Target, glycine reductase from Bacillota (possibly a single domain): MLLITNNEYFKDAIKRTDIKVEYIDIDYIGILKKARDLIHQNYRLVTHPLYGSVKPNETVFRSVILEKGDKFDTDSLMMIEECINTATKFMNISKPKRWPAEILDDFRVVDFDIISQTLDRILI

Starting binder, a nanobody: QVQLVESGGGLVQAGGSLRLSCAASGSILFIQDMGWYRQAPGKQRELVAAIKFLGRTKYADSVKGRFTISRGNAKNTVYLQMNSLSVEDTAVYYCAAVVVTAVPGSGPLSPTLYWGQGTQVTVSS

Predicted structure:
């Protein structure tokens, strides 16, 4: 499985050999667009791209889990396009606040905990 | 707040067929994964079949080609068609679902694993 994230807490934190972590210093929408690029390279979504997150206009962190497939997955493309549209609509209503460093750290912890629990709970 | 209701278990002759169903109800935002586990007496619970996110299926090697998992029209229901049953398939079959629940006043948190109460499948020779 491939985890793409802008949350630096995932750097060197995942010890499982079946999970590759790719940290990317880009914004929330940028992570979703990177997931779309991977889907065009025959990756498929393992989880909902927006699931387990605080609203897109509150948190700045996004983590997406994918896996390599043998063919183009049109369902993953439809899902990621809807997620990009939804996240964009939330940000047009209200942009993320300029959070203090302590609050950004809380968002990093929450995102890390949710994704770690997801990796432990999904049916493999 | 989420319930899984299994049906379709029972007694069947070896070589016969049986169809299990499981319906999920409650405060469901969406279902991440849904499938079937089984536990024979004195053995550990094992995965039989699952429908993963966006419909990808997985089967235990022992059931490939004999069992088929499918999703109902309502999306919150899964079926297990079990063909060519043998005595080794005798077990309690448990529905399992990984569910993101709707929580009033907040967005989805983390997925939760729910279990059904189990349904007995007995294959006689």
């Amino acid at each position: 499985m491939l985890l793409i994230t802008n949350n630096e807490y995932f750097k060197d934190a995942i010890k499982r050999t079946d999970i590759k972590v790719e940290y990317i210093d880009i914004d929330y929408i940028g992570i979703l667009k990177k997931a779309r690029d991977l889907i065009h390279q025959n990756y498929r979504l393992v989880t909902h791209p927006l699931y387990g997150s605080v609203k897109p206009n509150e948190t700045v962190f996004r983590s997406v889990i994918l896996e390599k497939g043998d063919k183009f997955d049109t369902d993953s493309l439809m899902m990621i396009e809807e997620c990009i549209n939804t996240a964009t609509k939330f940000m047009n209503i209200s942009k993320p606040k300029r959070w203090p460093a302590e609050i950004l750290d809380d968002f990093r912890v929450v995102d890390f905990d949710i994704i770690s629990q997801t990796l432990d709970r999904i049916l493999i | 707040q989420v319930q899984l209701v299994e049906s379709g278990g029972g007694l069947v002759q070896a070589g016969g067929s049986l169809r299990l169903s499981c319906a999920a109800s409650g405060s469901i935002l969406f279902i991440q994964d849904m499938g079937w586990y089984r536990q024979a007496p004195g053995k550990q619970r094992e995965l039989v079949a699952a429908i993963k996110f966006l419909g990808r299926t997985k089967y235990a090697d022992s059931v490939k080609g004999r069992f088929t998992i499918s999703r109902g029209n309502a999306k919150n229901t899964v079926y297990l068609q079990m063909n060519s049953l043998s005595v080794e398939d005798t077990a309690v079959y448990y529905c399992a679902a990984v569910v993101v629940t709707a929580v009033p006043g907040s967005g989805p948190l983390s997925p939760t694993l729910y279990w059904g109460q189990g349904t007995q499948v007995t294959v006689s020779s």

Numbering is sequential along each chain and follows no antibody scheme. Structures and binding effects alike were computed from a model's view of the interface, and none was measured.

The site centred on the target's Val46–Lys55 loop and its tail, Ile122–Ile124. The binder's CDR1 bridged the two, CDR2 reached the neighbouring strands and helix, and CDR3 met target Tyr51, Thr118 and Arg121. Each variant was compared with its parent, the best design so far.

## Variant 1

Methionine went in place of both Ala50 and Lys58, and isoleucine in place of Leu109. In CDR2, Ala50 had rested on target Leu123 and Lys58 had hydrogen-bonded to the backbone of target Ile124, while Leu109 in CDR3 had grazed target Gly52.

Introducing these swaps was predicted to lower binding sharply. No reliable complex emerged, perhaps partly because methionine cannot donate lysine's hydrogen bond.

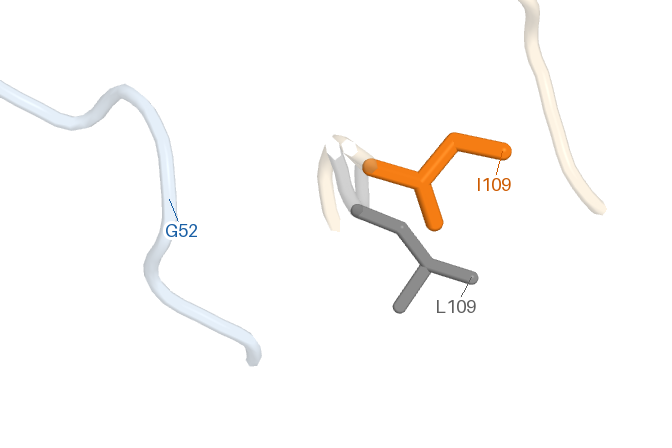
Isoleucine in place of Leu109 near target Gly52, with the old side chain gray, the new one orange and the target blue. Throughout, dashed lines are the polar contacts of just the one model drawn; the text follows the consensus of the predictions, so the two can differ.

## Variant 2

This variant put tyrosine in place of Asp33 and leucine in place of both Met34 and Pro108. Asp33 had hydrogen-bonded to the backbone of target Leu123, which Met34 only brushed, and Pro108 had skimmed target Gly52 and Ser53.

Predicted affinity was far lower than the parent's. The binder could not be placed with confidence, and tyrosine may have been too bulky beside the target's tail.

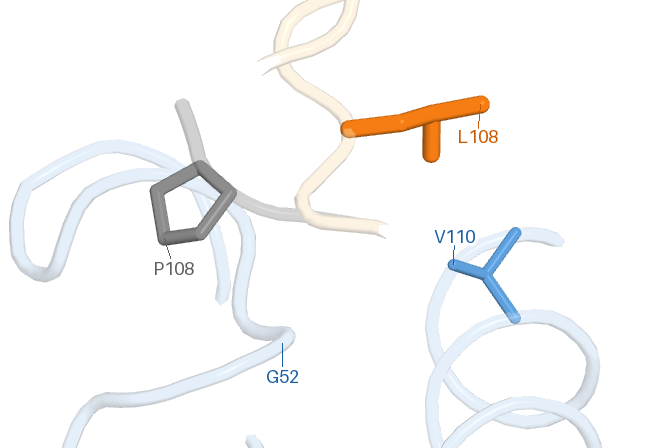
Leucine in place of Pro108, laid onto the parent's pose, with target Gly52 and Val110.

## Variant 3

Leucine went in place of Phe30 in CDR1, and serine in place of Thr101 in CDR3. Phe30 had lain against target His48 and Tyr51, whereas Thr101 had no lasting contact.

Binding was computed to improve, and this variant became the parent. Leu30 kept only target His48, and binder Gln32 and Pro111 lost touch with target Ile122 and Tyr51, respectively. However, the binder's backbone gained hydrogen bonds from Ser101 to target Gly52 and from Gly105 and Gly107 to target Ser53. These plausibly outweighed the lost packing, though neither swap was tested alone.

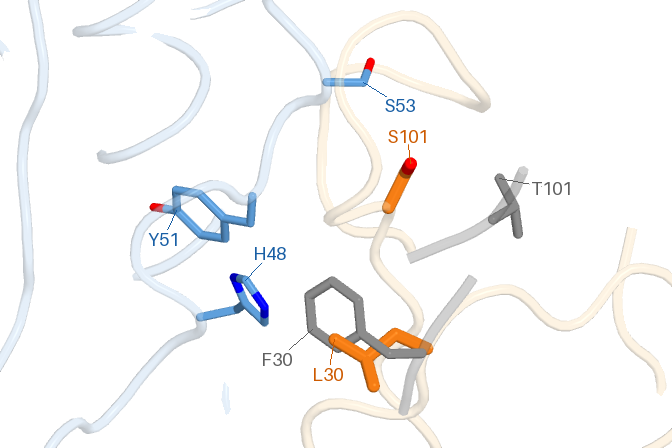
Leucine in place of Phe30 and serine in place of Thr101, with target His48, Tyr51 and Ser53.

## Variant 4

The swaps were isoleucine in place of Phe53, threonine of Arg56, leucine of Pro108 and valine of Leu109. Phe53 had covered target Leu45 through His48 and Met79, and Arg56 had formed salt bridges with target Glu67 and Asp73. The other two had bordered target Ser53.

Had these swaps been adopted, the target was expected to be held much more weakly. No dependable pose was found. Removing both a broad ring and a charge partner probably stripped CDR2 of its main contacts.

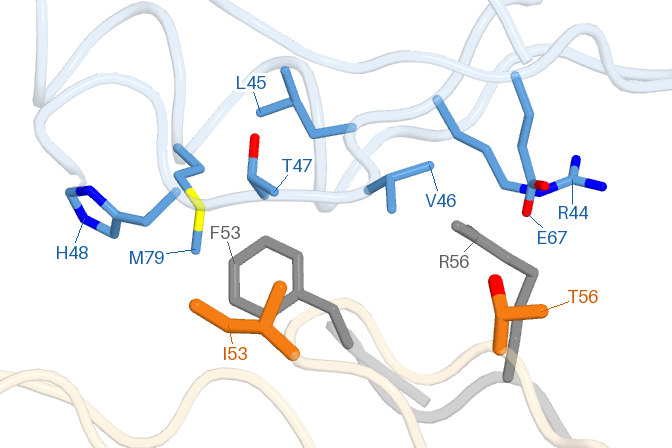
Isoleucine in place of Phe53 and threonine in place of Arg56, with target Arg44 through His48, Glu67 and Met79.

## Variant 5

Valine went in place of Gly35, threonine of Ala102, phenylalanine of Leu109 and tyrosine of Pro111. Gly35 had grazed target Leu123, Ala102 had touched target His48, and Leu109 target Ser53. Pro111 had sat on target Gln117 and Thr118, its backbone bonded to target Arg121.

According to the model, these swaps likely diminished binding greatly. The docking was uncertain, but every side chain had grown, so crowding was a possible cause.

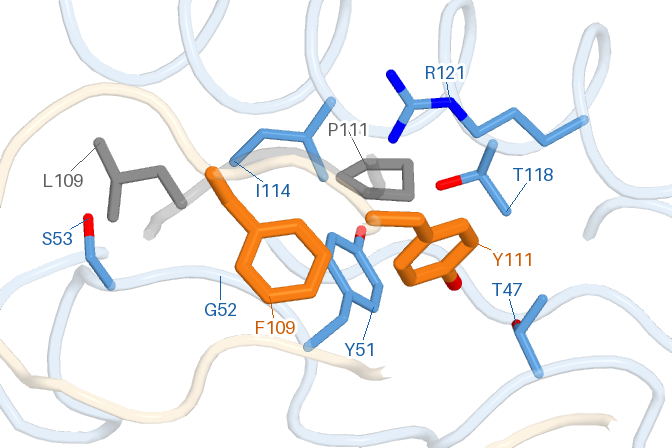
Tyrosine in place of Pro111 and phenylalanine in place of Leu109, with target Tyr51, Ser53, Thr118 and Arg121.

## Variant 6

Aspartate went in place of Gln32, and valine in place of Ser101. Gln32 had hydrogen-bonded to the backbone of target Val46 and leaned on target Thr47, while Ser101 had paired backbones with target Gly52.

Introducing the pair was predicted to reduce binding steeply, and left no trustworthy pose. Aspartate is shorter than glutamine and lacks its amide donor, so it may have forfeited the bond to target Val46.

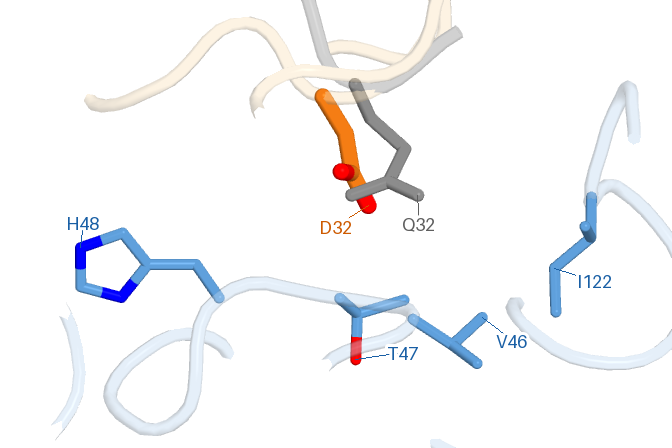
Aspartate in place of Gln32, with target Val46, Thr47, His48 and Ile122.

## Variant 7

This variant carried asparagine in place of Leu54 and arginine in place of Ala102. Leu54 had lain along the target helix at Asp75, Ser76 and Met79, and Ala102 against target His48.

Its modelled affinity fell far below the parent's, with the binder's position unresolved. Polar asparagine may have covered the helix poorly, although the long arginine could also have interfered.

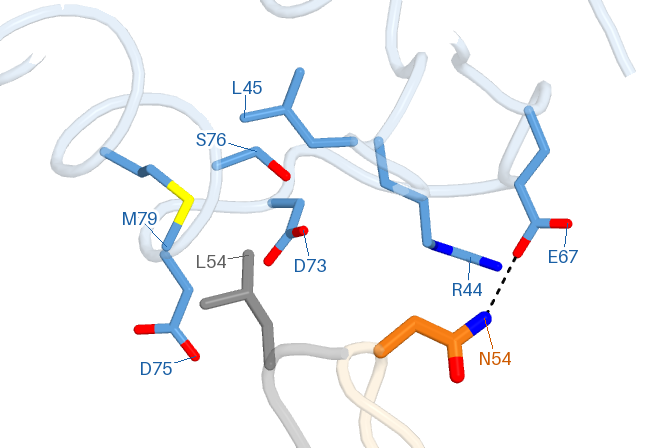
Asparagine in place of Leu54, with target Asp75, Ser76 and Met79.

## Variant 8

Glutamate went in place of Gln32, proline of Ala102, and aspartate of both Pro111 and Leu113. The first three had engaged target Val46, His48 and Thr118, respectively, and Leu113 had brushed target Arg121 and Leu123.

The computed verdict was greatly weakened binding, without a credible complex. Glutamate has glutamine's length but again lacks its donor, and burying several new negative charges may have added to the cost.

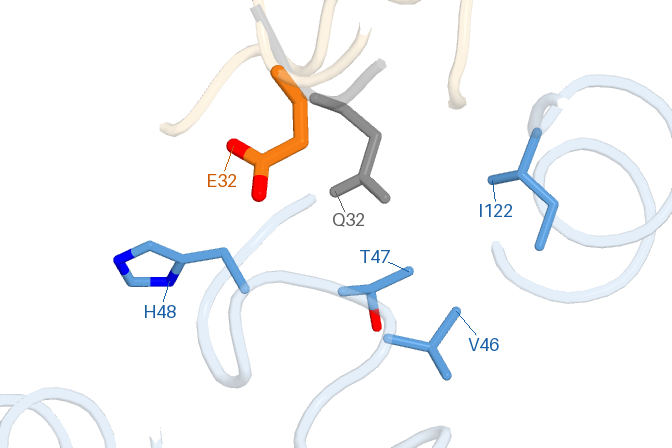
Glutamate in place of Gln32, laid onto the parent's pose, with target Val46, Thr47, His48 and Ile122.

## Variant 9

The swaps were tyrosine in place of Phe53, asparagine of Val103 and isoleucine of Pro111. Phe53 had nestled among target Leu45 through His48 and Met79, Val103 had skimmed target Ser53, and Pro111 had met the target helix at Thr118.

With these adopted, the modelled hold on the target would have been much weaker. No clear binding mode remained. Tyrosine's hydroxyl may have lacked room, but the accompanying swaps prevented a firm conclusion.

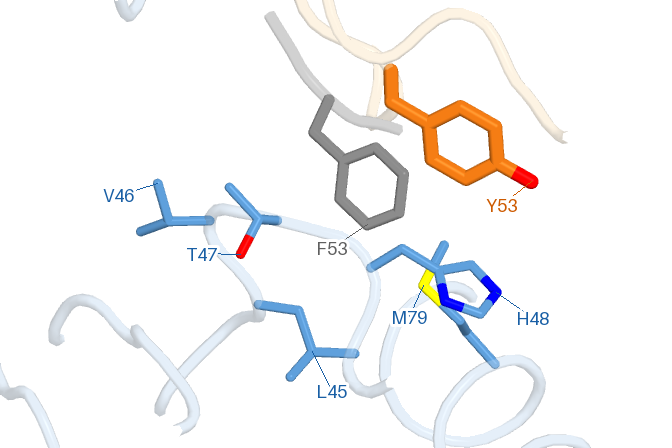
Tyrosine in place of Phe53, with target Leu45 through His48 and Met79.

## Variant 10

Isoleucine went in place of Asp33, and tyrosine in place of both Met34 and Pro108. Asp33 had bonded to target Leu123, while the others had made only glancing contacts.

The model indicated that binding was likely much diminished, and offered no secure placement. As in variant 2, losing aspartate's hydrogen bond was a possible cause, though the same three positions changed together both times.

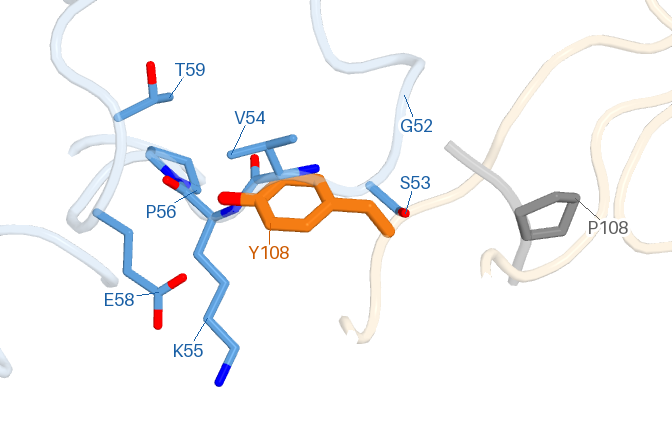
Tyrosine in place of Pro108, laid onto the parent's pose, with target Gly52 through Pro56.

## Variant 11

Within CDR3, threonine went in place of Ser101, proline of Val103 and histidine of Pro111. The old residues had bonded to target Gly52, grazed target Ser53 and rested on target Gln117 and Thr118, respectively.

Introducing these swaps was predicted to raise binding, and all were carried forward. His111 kept the backbone bond to target Arg121, touched target Thr47 and hydrogen-bonded to target Thr118. The backbone bonds gained in variant 3 disappeared, but Leu30 and Leu109 now met target Tyr51, and Pro108 met target Ile114. Histidine's compact polar ring may have suited this spot better than tyrosine, aspartate or isoleucine, although no variant isolated it.

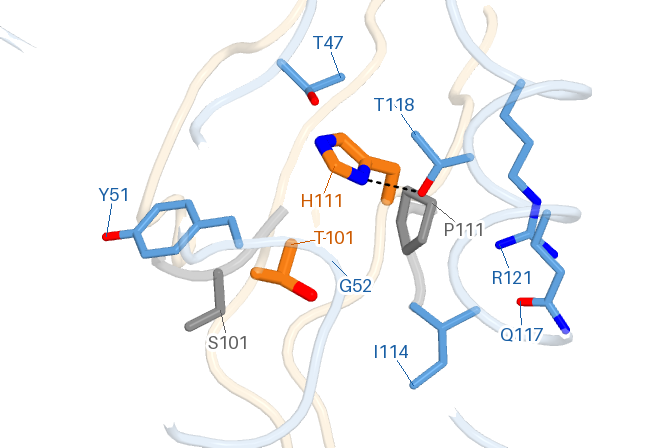
Histidine in place of Pro111 and threonine in place of Ser101, with target Thr47, Gly52, Thr118 and Arg121.

## Variant 12

Glycine went in place of Leu29, arginine of Val98 and proline of Leu109. Leu29 had brushed target Tyr51, Val98 had pressed against target Leu123, and Leu109 had paired backbones with target Gly52 and Ser53.

Computed affinity was far lower than the parent's, with no convincing pose. Proline has no backbone NH to donate, and arginine brought charge to a nonpolar contact, so either could have been responsible.

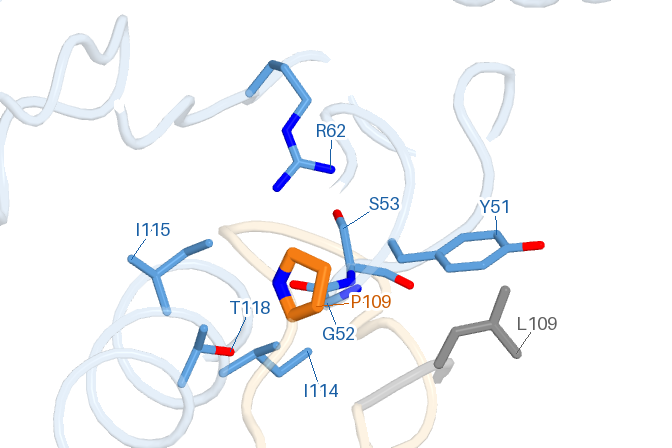
Proline in place of Leu109, laid onto the parent's pose, with target Tyr51, Gly52 and Ser53.

## Variant 13

This variant put valine in place of Ile31, asparagine of Gly55, glutamate of Ala102 and proline of Ser110. Ser110 had lightly touched target Gly52 and Ile114, and the rest had no persistent contact.

The prediction was improved binding, making this the new parent. The swapped residues gained no contacts. Elsewhere, Arg56 regained a bond to the backbone of target Leu45 and a salt bridge with target Asp73, while Leu109 left target Tyr51. Proline may have stiffened CDR3, but contacts at the swapped positions did not explain the gain.

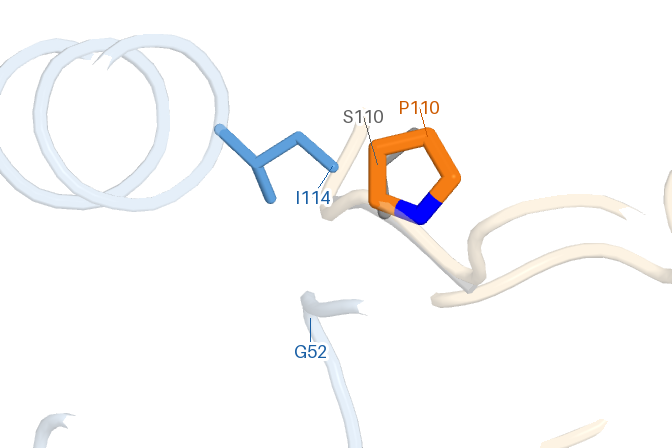
Proline in place of Ser110, with target Gly52 and Ile114.

## Variant 14

Methionine went in place of Gln32, and glutamine in place of Leu109. Gln32 had bonded to the target's backbone at Val46, and Leu109 at Gly52 and Ser53.

Had the pair been kept, the target was predicted to be held more weakly. Gln109 preserved the backbone pairing and touched target Tyr51, and binder Lys52 gained a bond to target Leu123. Met32 lay against target Thr47 and His48 but lost the bond to Val46, the likeliest reason for the decline.

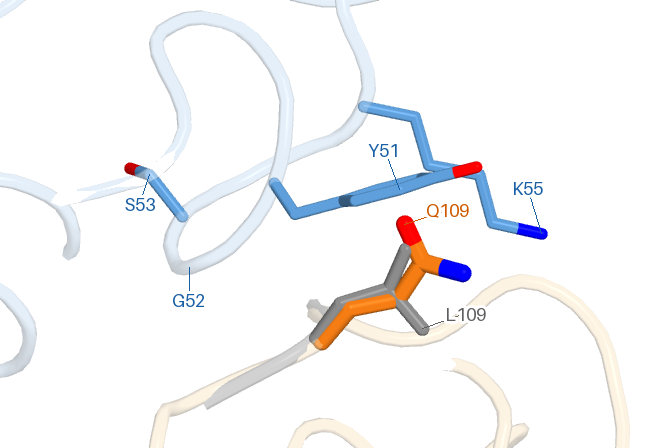
Glutamine in place of Leu109, with target Tyr51, Gly52, Ser53 and Lys55.

## Variant 15

Alanine went in place of Val100, and phenylalanine in place of Leu113. These CDR3 residues had leaned on target Tyr51 and Arg121, respectively.

By the model's account, the swaps likely diminished binding severely. Ala100 made no stable contact and Phe113 shifted to target Leu123. Pro110 reached target Gln117, but Leu109 lost its bonds to target Gly52 and Ser53, suggesting that CDR3 had slipped.

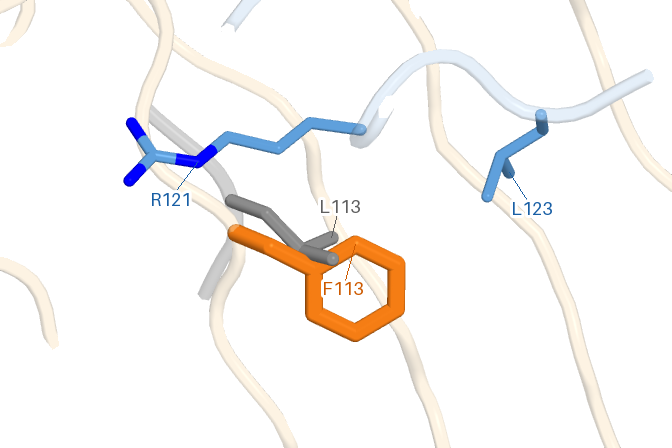
Phenylalanine in place of Leu113, with target Arg121 and Leu123.

## The resulting design

The best design overall was variant 13: QVQLVESGGGLVQAGGSLRLSCAASGSILLVQDMGWYRQAPGKQRELVAAIKFLNRTKYADSVKGRFTISRGNAKNTVYLQMNSLSVEDTAVYYCAAVVVTEPPGSGPLPHTLYWGQGTQVTVSS

It differed from the start by Leu30, Val31, Asn55, Glu102, Pro103, Pro110 and His111. Its predicted binding was far better, and its interface was modelled with moderate confidence.

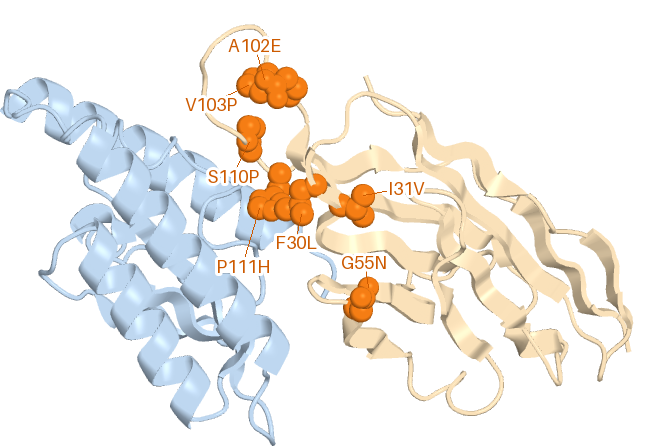
The final complex, with the target pale blue, the binder pale orange and side chains that differ from the start as orange spheres.

The predictions favored a binder that hydrogen-bonded to the target's backbone, through Gln32, Asp33, Lys58 and the main chain of residue 109. They favored nonpolar cover from Leu30 and Val100 at target Tyr51, and from Val98 and the ring of Tyr37 at target Leu123. In CDR2 they favored phenylalanine at 53, leucine at 54 and arginine at 56 facing target Glu67 and Asp73. In CDR3 they favored histidine at 111 beside target Thr118.

They disfavored variants that removed the amide at 32, placed bulky residues at 33, introduced charge at 98 or proline at 109, or shrank 100 while enlarging 113. Because every variant combined swaps, these preferences for individual positions remain inferences.